# A nanobody on the strands of a HutD family protein

The surface we are looking at is a patch of neighbouring β-strands and the short loops beside them, on a HutD family protein from Gammaproteobacteria. It is rich in glycine, so much of what it offers a partner is backbone. The binder covering it is a nanobody, a single antibody domain with three variable loops, CDR1 to CDR3.

Here is the target, which may be one domain of the full protein: FNLMWKRELLQAELLHRPLVGSMFFFCEPGVAWALHLLAGQAQFGADSGLPALQAGDTAWLAAGERQRHALSGGGELLAIRVCAAGA

And here is the starting nanobody: QVQLVESGGGLVQAGGSLRLSCAASGSTSGINIMGWYRQAPGKQRDFLAVIFSGGRTNYADSVKGRFTISRDNAKNTAYLQMNSLKVEDTAVYYCAANYFDSLPGPYWGQGTQVTVSS

Co-folded model of the target and the binder:
Amino acid sequence: FNLMWKRELLQAELLHRPLVGSMFFFCEPGVAWALHLLAGQAQFGADSGLPALQAGDTAWLAAGERQRHALSGGGELLAIRVCAAGA
Amino acid sequence: QVQLVESGGGLVQAGGSLRLSCAASGSTSGINIMGWYRQAPGKQRDFLAVIFSGGRTNYADSVKGRFTISRDNAKNTAYLQMNSLKVEDTAVYYCAANYFDSLPGPYWGQGTQVTVSS
């Protein structure tokens, strides 16, 4: 898995986390998340309008206003927080 | 607070079996999910299996067919039956638990060592 970006435009933080139950991801203008499920199975809360994640799937979470996404399940998760440089 | 204690680890020859137990104590009402992870020296913690209070399970592909997770809700205990063990299964095995709606979880045990010799 490779992560590449232009540093003058964006900052990114990679988190490798076990998924046991629910996790929450907060989006707002200038802050997005890429969620990649390495193993296991997970699903988003109904308010997110997103399909379930299978192992190997990636979801992109972005919003024009503050929005919370719940991801629930079991497995291994790569979470990448992407924000505008200087944000 | 929830405390998790793993047991059942040890030394076993390749091809053998072990059964791990994870006993939960403290504020155990409402624990929805229990699971097993492992960590070998110098590696990230790997997912193995999870089981929900209703009995639904999910397994990592690397252990599917060899490992079986189960739970006894009355005892607040999860089990991991490990069959056909390989040297690469050598690791510290960790139990995890969470309430489905709870936010500082998950809770982790201290781990139990499993060593598989050829």

Residues are numbered sequentially along each chain, without an antibody numbering scheme. Every structure and outcome you will meet is a computed prediction, untested in the laboratory.

At the start, the nanobody's I33, Y37, A96, N98, P106 and W108 surround the target's V20. Its F47 lies across the target's A39, G40, G74, G75 and E76, and its N58 reaches the target's Q41. Each candidate carries mutations in the nanobody and is compared with the parent, the best design so far.

## CDR2 and the centre of the site

We begin in CDR2 with F52M, which is predicted to bind more weakly. F52 has no persistent contact with the target, and with methionine there the complex cannot be placed reliably. No lost contact explains this, though the ring may help support the loop.

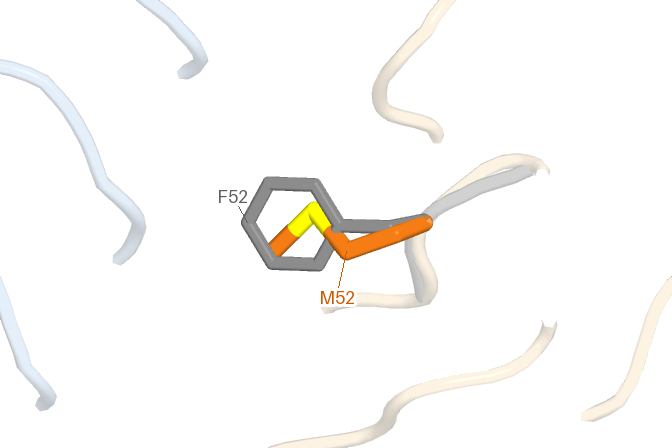
F52M overlaid on the parent's pose, with no target residue near enough to draw; in close-ups the old side chain is gray, the new one orange and target residues blue. In every panel, a dashed line is a polar contact in that particular model; the text counts only contacts that most of the models share.

With N98D in CDR3, predicted affinity falls sharply. N98 rests against the target's V20 and forms a hydrogen bond with its backbone, while the aspartate version yields no dependable pose. The two side chains are almost the same shape, but aspartate cannot donate a hydrogen bond, and its charge is probably costly beside a valine.

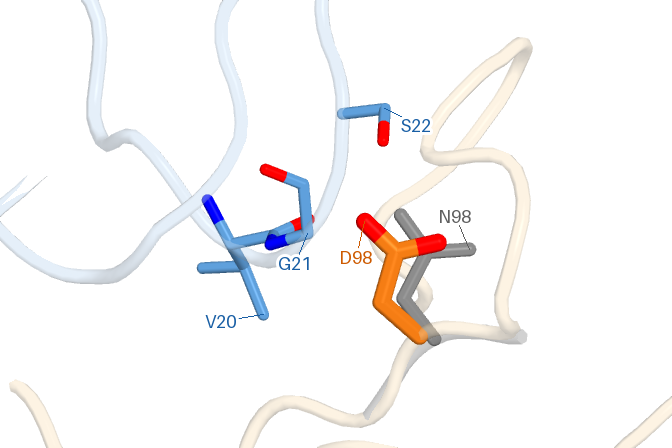
N98D overlaid on the parent's pose, with the target's V20, G21 and S22.

The next candidate combines R56T and N58S in CDR2, and it is expected to enhance affinity. Position 56 only grazes the target's Q41, before and after. Serine at 58 stays against the target's G40 but gives up the hydrogen bond to Q41. Meanwhile, the nanobody's F52 gains contact with Q41, and its F47 loses contact with the target's G74. Shorter side chains may let the loop settle differently, though we cannot credit either mutation alone. This becomes the parent.

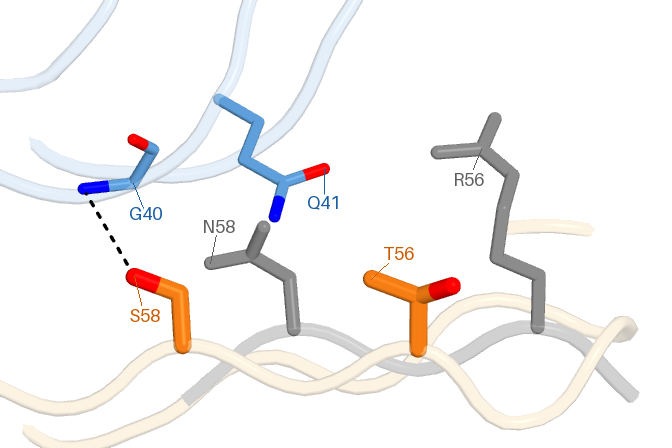
R56T and N58S beside the target's G40 and Q41.

Now take V50L, also in CDR2: computed binding goes down. Valine and leucine both touch the target's G74, so the extra carbon brings no new partner. Perhaps the shorter valine already fills the space above this glycine.

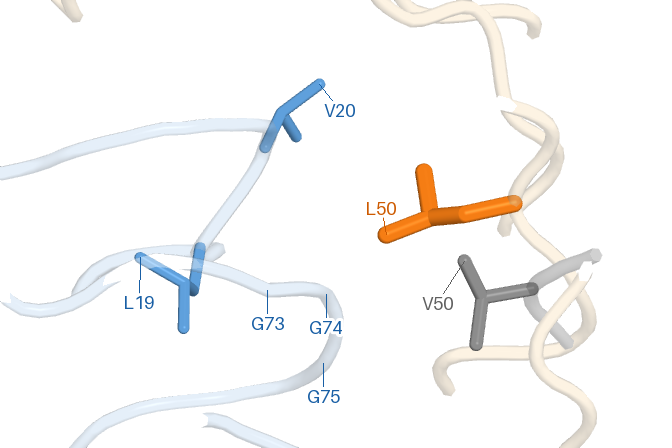
V50L with the target's L19, V20, G73, G74 and G75.

## CDR3 and its neighbours along V20 and S22

P106N, in CDR3, is predicted to bind far more weakly. The proline sits against the target's V20, and the asparagine candidate has no trustworthy pose. Proline offers a nonpolar ring and restricts the backbone, so replacing it plausibly costs both packing and loop shape.

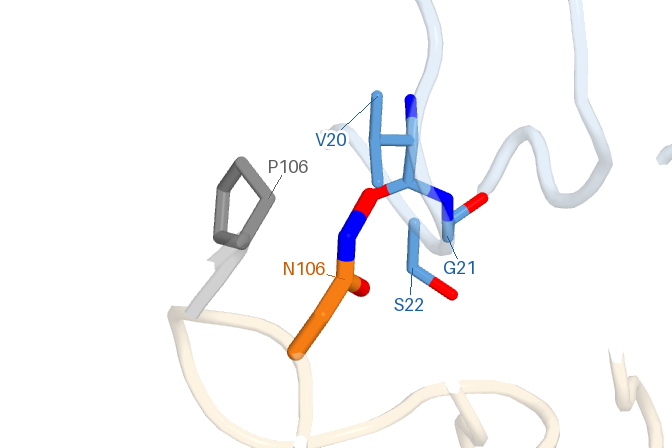
P106N with the target's V20, G21 and S22.

In the same loop, D101L scores below the parent. The aspartate only brushes the target's S22, and with leucine the binding arrangement becomes uncertain. So slight a contact hardly explains the result; this position may simply suit a polar side chain.

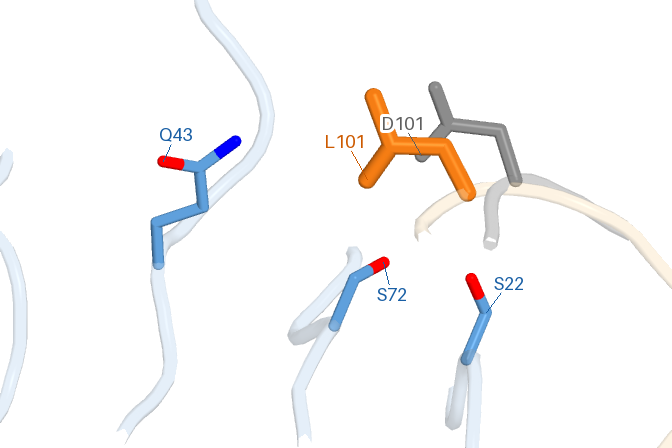
D101L with the target's S22, Q43 and S72.

Pairing F52S in CDR2 with F100K in CDR3 leaves predicted affinity about unchanged. In the parent, F52 lies against the target's Q41 and G73, while F100 touches the target's S72 and makes a backbone hydrogen bond to its S22. The new serine just reaches Q41, and the lysine finds no lasting partner.

The whole pose also moves. The nanobody's V50 now meets the target's G40 and Q41, and the backbone of its T56 bonds to Q41. In exchange, the target's V20 loses its contact with A96 and its hydrogen bond with N98, and the nanobody's Q44 releases the target's H16. Gains and losses seem to cancel, and we keep the parent.

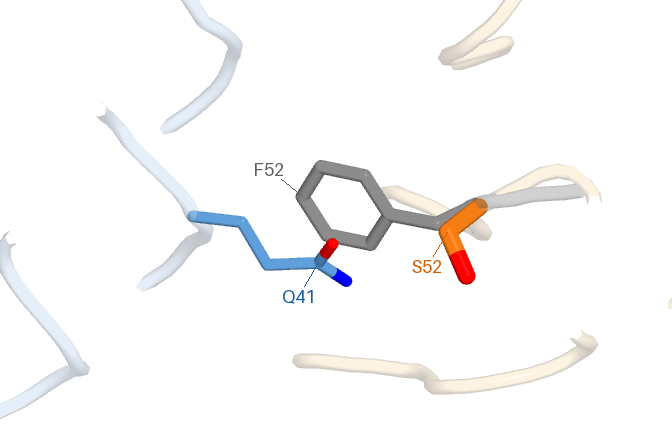
F52S near the target's Q41, with the parent overlaid on the new pose.

Next, N98D comes together with F100Y, and computed binding drops steeply. The parent's N98 engages the target's V20, and its F100 the target's S22 and S72; the candidate gives no reliable pose. N98D alone already carried a large penalty in the starting design, so we learn little about tyrosine.

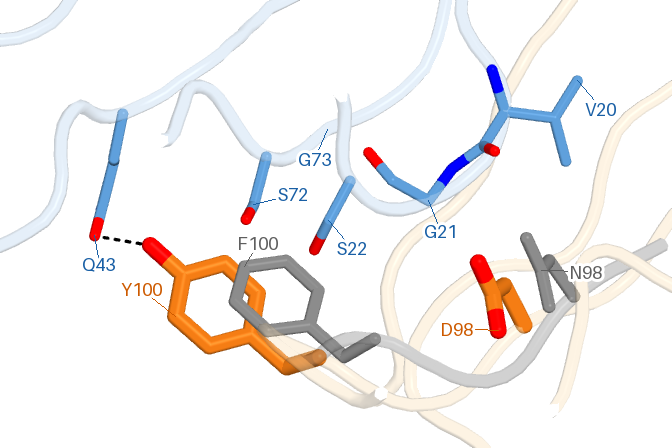
N98D and F100Y with the target's V20, G21, S22, Q43, S72 and G73.

T56Q in CDR2 with A96M in CDR3 is expected to reduce affinity greatly. T56 merely skims the target's Q41, whereas A96 sits directly against the target's V20. Once both change, the complex is no longer placed with confidence. A long methionine could crowd the valine, but the two mutations are not tested separately.

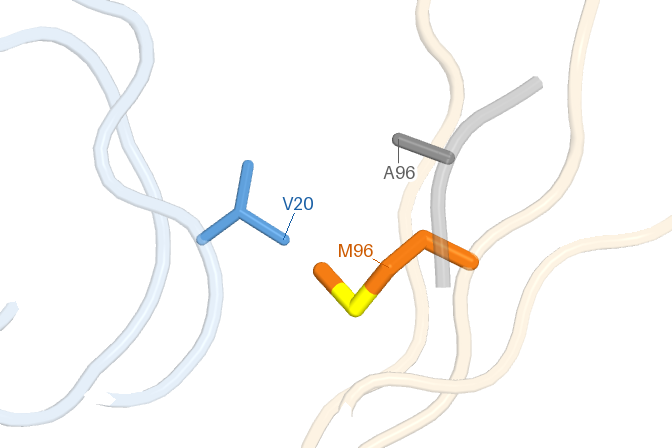
A96M next to the target's V20.

With S102T in CDR3, predicted affinity rises. Serine and threonine alike make only glancing contact with the target's S22, so the contacts do not account for the gain. Threonine keeps the hydroxyl and adds a methyl branch, which might steady the loop. We carry T102 forward in the new parent.

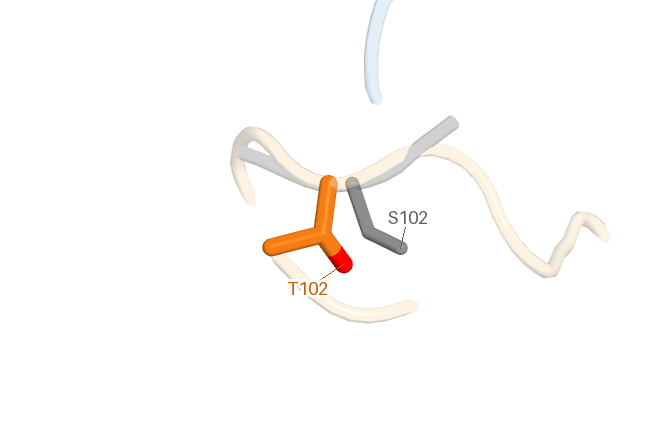
S102T, with no target residue close enough to be drawn.

## Around Q41, G21 and G73

Back in CDR2, T56W scores far below the parent. The threonine scarcely meets the target's Q41, and with tryptophan no convincing pose emerges. There is little contact to lose, so the bulky ring may be hard to accommodate in this parent's arrangement.

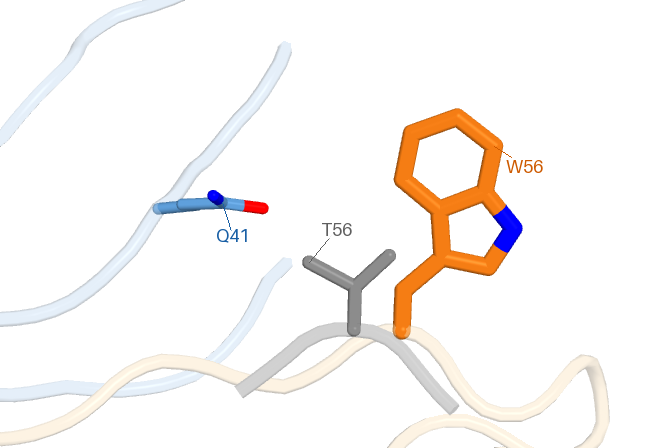
T56W beside the target's Q41.

For N98L in CDR3, computed binding goes down a long way. In this parent, N98 touches the target's V20 and G21 and still bonds to the V20 backbone. Leucine, which gives no dependable pose, is similar in size and uncharged but cannot make that bond. Together with the aspartate result, this suggests that the amide itself matters.

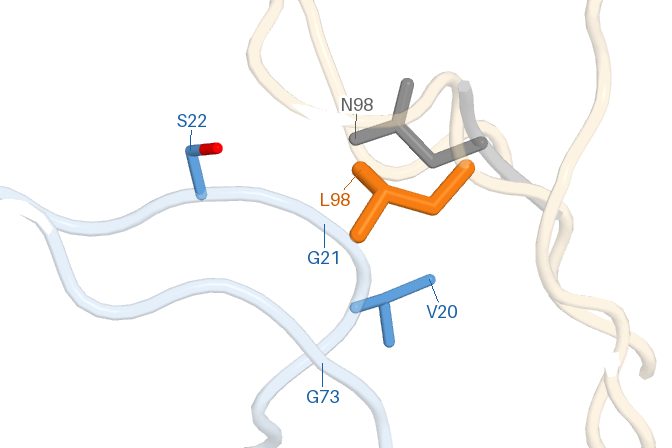
N98L overlaid on the parent's pose, with the target's V20, G21, S22 and G73.

I33E in CDR1, combined with P104Y in CDR3, is predicted to bind much more weakly. Here I33 lies against the target's G73, while P104 has no regular partner on the target. The candidate's pose is unresolved. A carboxylate against an uncharged glycine surface is a plausible cause, although this pair cannot separate the two effects.

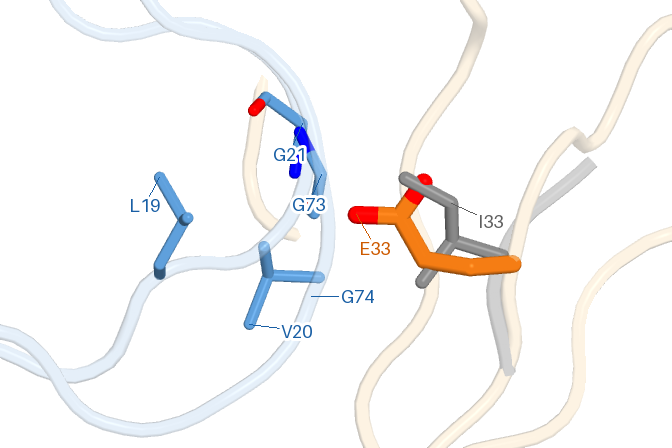
I33E overlaid on the parent's pose, with the target's L19, V20, G21, G73 and G74.

N98D returns by itself on the current parent, and predicted affinity falls, though less steeply than before. This time we can inspect a pose. Aspartate keeps contact with the target's G21 but leaves V20, bonding to the backbone of the target's S22 instead.

The effects spread. The nanobody's I33 gains the target's G21 and S72, and its F47 gains G74 while losing E76. Its Y37 loses the hydrogen bond to the target's G75 backbone, and its Q44 the one to H16. The substitute bond at S22 apparently does not repay what is lost.

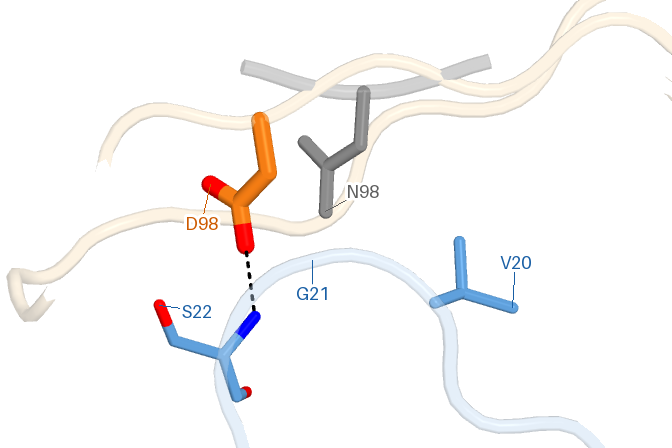
N98D with the target's V20, G21 and S22.

## The G40 turn and the rim of the site

S58I in CDR2, together with P104Y in CDR3, is predicted to bind more tightly. Serine touches the target's G40 and bonds to its backbone. Isoleucine gives up that bond but spreads over the target's G40, Q41 and G73. Like the proline before it, Y104 makes no sustained contact.

Elsewhere, the nanobody's I33 moves from the target's G73 to G21, its F47 trades the target's E76 for G74, and its Q44 loses the bond to the target's H16. Broader nonpolar coverage at 58 is an attractive explanation, but an indirect contribution from tyrosine remains possible. Both mutations enter the new parent. Y104 is evidently tolerated here, which adds to our suspicion of I33E in the earlier pair.

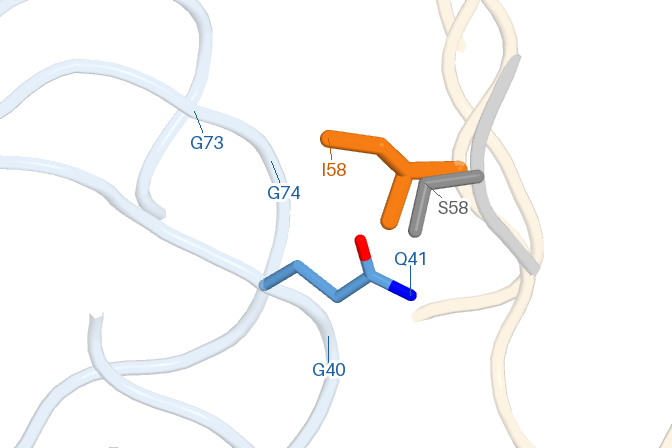
S58I with the target's G40, Q41, G73 and G74, and the parent overlaid on the new pose.

L103G, in CDR3, scores about level with the parent. Leucine rests against the target's F24, which glycine hardly reaches. That hydrophobic contact seems to contribute little on balance, and the parent stays.

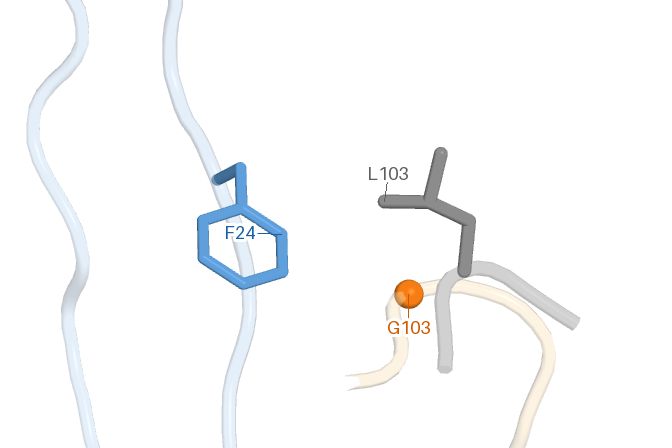
L103G beside the target's F24.

When T56W is made on this parent, computed binding is essentially unchanged. T56 now has no stable target contact, and tryptophan only grazes the target's Q43. The mutation that was so costly earlier is tolerated, perhaps because the loop sits differently with I58 and Y104 present. It brings no gain, so threonine stays.

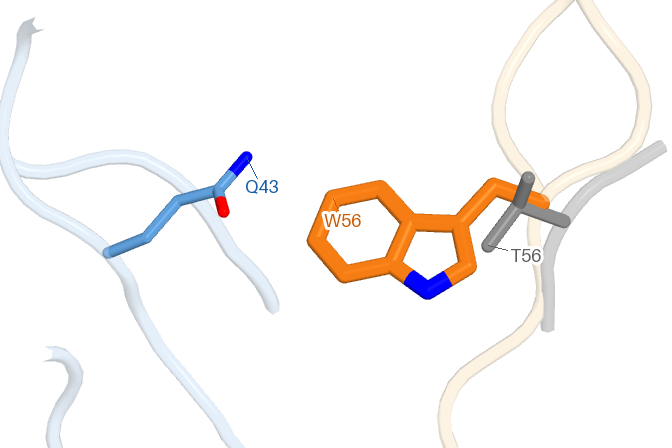
T56W near the target's Q43.

## What this surface asks of a binder

The best design carries R56T, N58I (by way of serine), S102T and P104Y. It is predicted to bind far more tightly than the starting nanobody, and its interface is modelled with confidence.

Its sequence is: QVQLVESGGGLVQAGGSLRLSCAASGSTSGINIMGWYRQAPGKQRDFLAVIFSGGTTIYADSVKGRFTISRDNAKNTAYLQMNSLKVEDTAVYYCAANYFDTLYGPYWGQGTQVTVSS

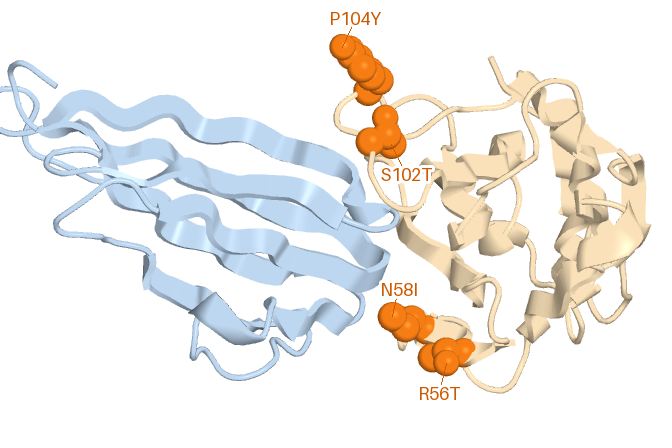
The final complex, with the target in pale blue, the nanobody in pale orange and side chains that differ from the start as orange spheres.

The predictions favor a snug, mostly nonpolar enclosure for the target's V20, formed by the nanobody's I33, Y37, A96, N98 and P106. Backbone hydrogen bonds complete it, from N98 to the target's V20 and from Y37 to its L19 and G75. Asparagine at 98 and proline at 106 have the most direct support. The case for a small residue at 96 and a hydrophobic one at 33 rests on paired mutations.

Over the target's glycines, G40 and G73 to G75, the favored design lays aromatic and branched side chains: F47, V50, F52 and I58. Its W108 and R45 cover the target's P18, and R45 forms a salt bridge with the target's E76, although these framework positions are never varied. At the rim, threonine is preferred to serine at 102, and the side chain at 103 seems dispensable.

The predictions argue against aspartate or leucine at 98, asparagine at 106, leucine at 50 or 101, methionine at 52 and, less certainly, charge at 33 or bulk at 96. Tryptophan at 56 is neutral at best, and its cost depends on the rest of the nanobody. In these models, the target favors a binder that preserves the fit around V20 and covers the neighbouring glycine backbone closely.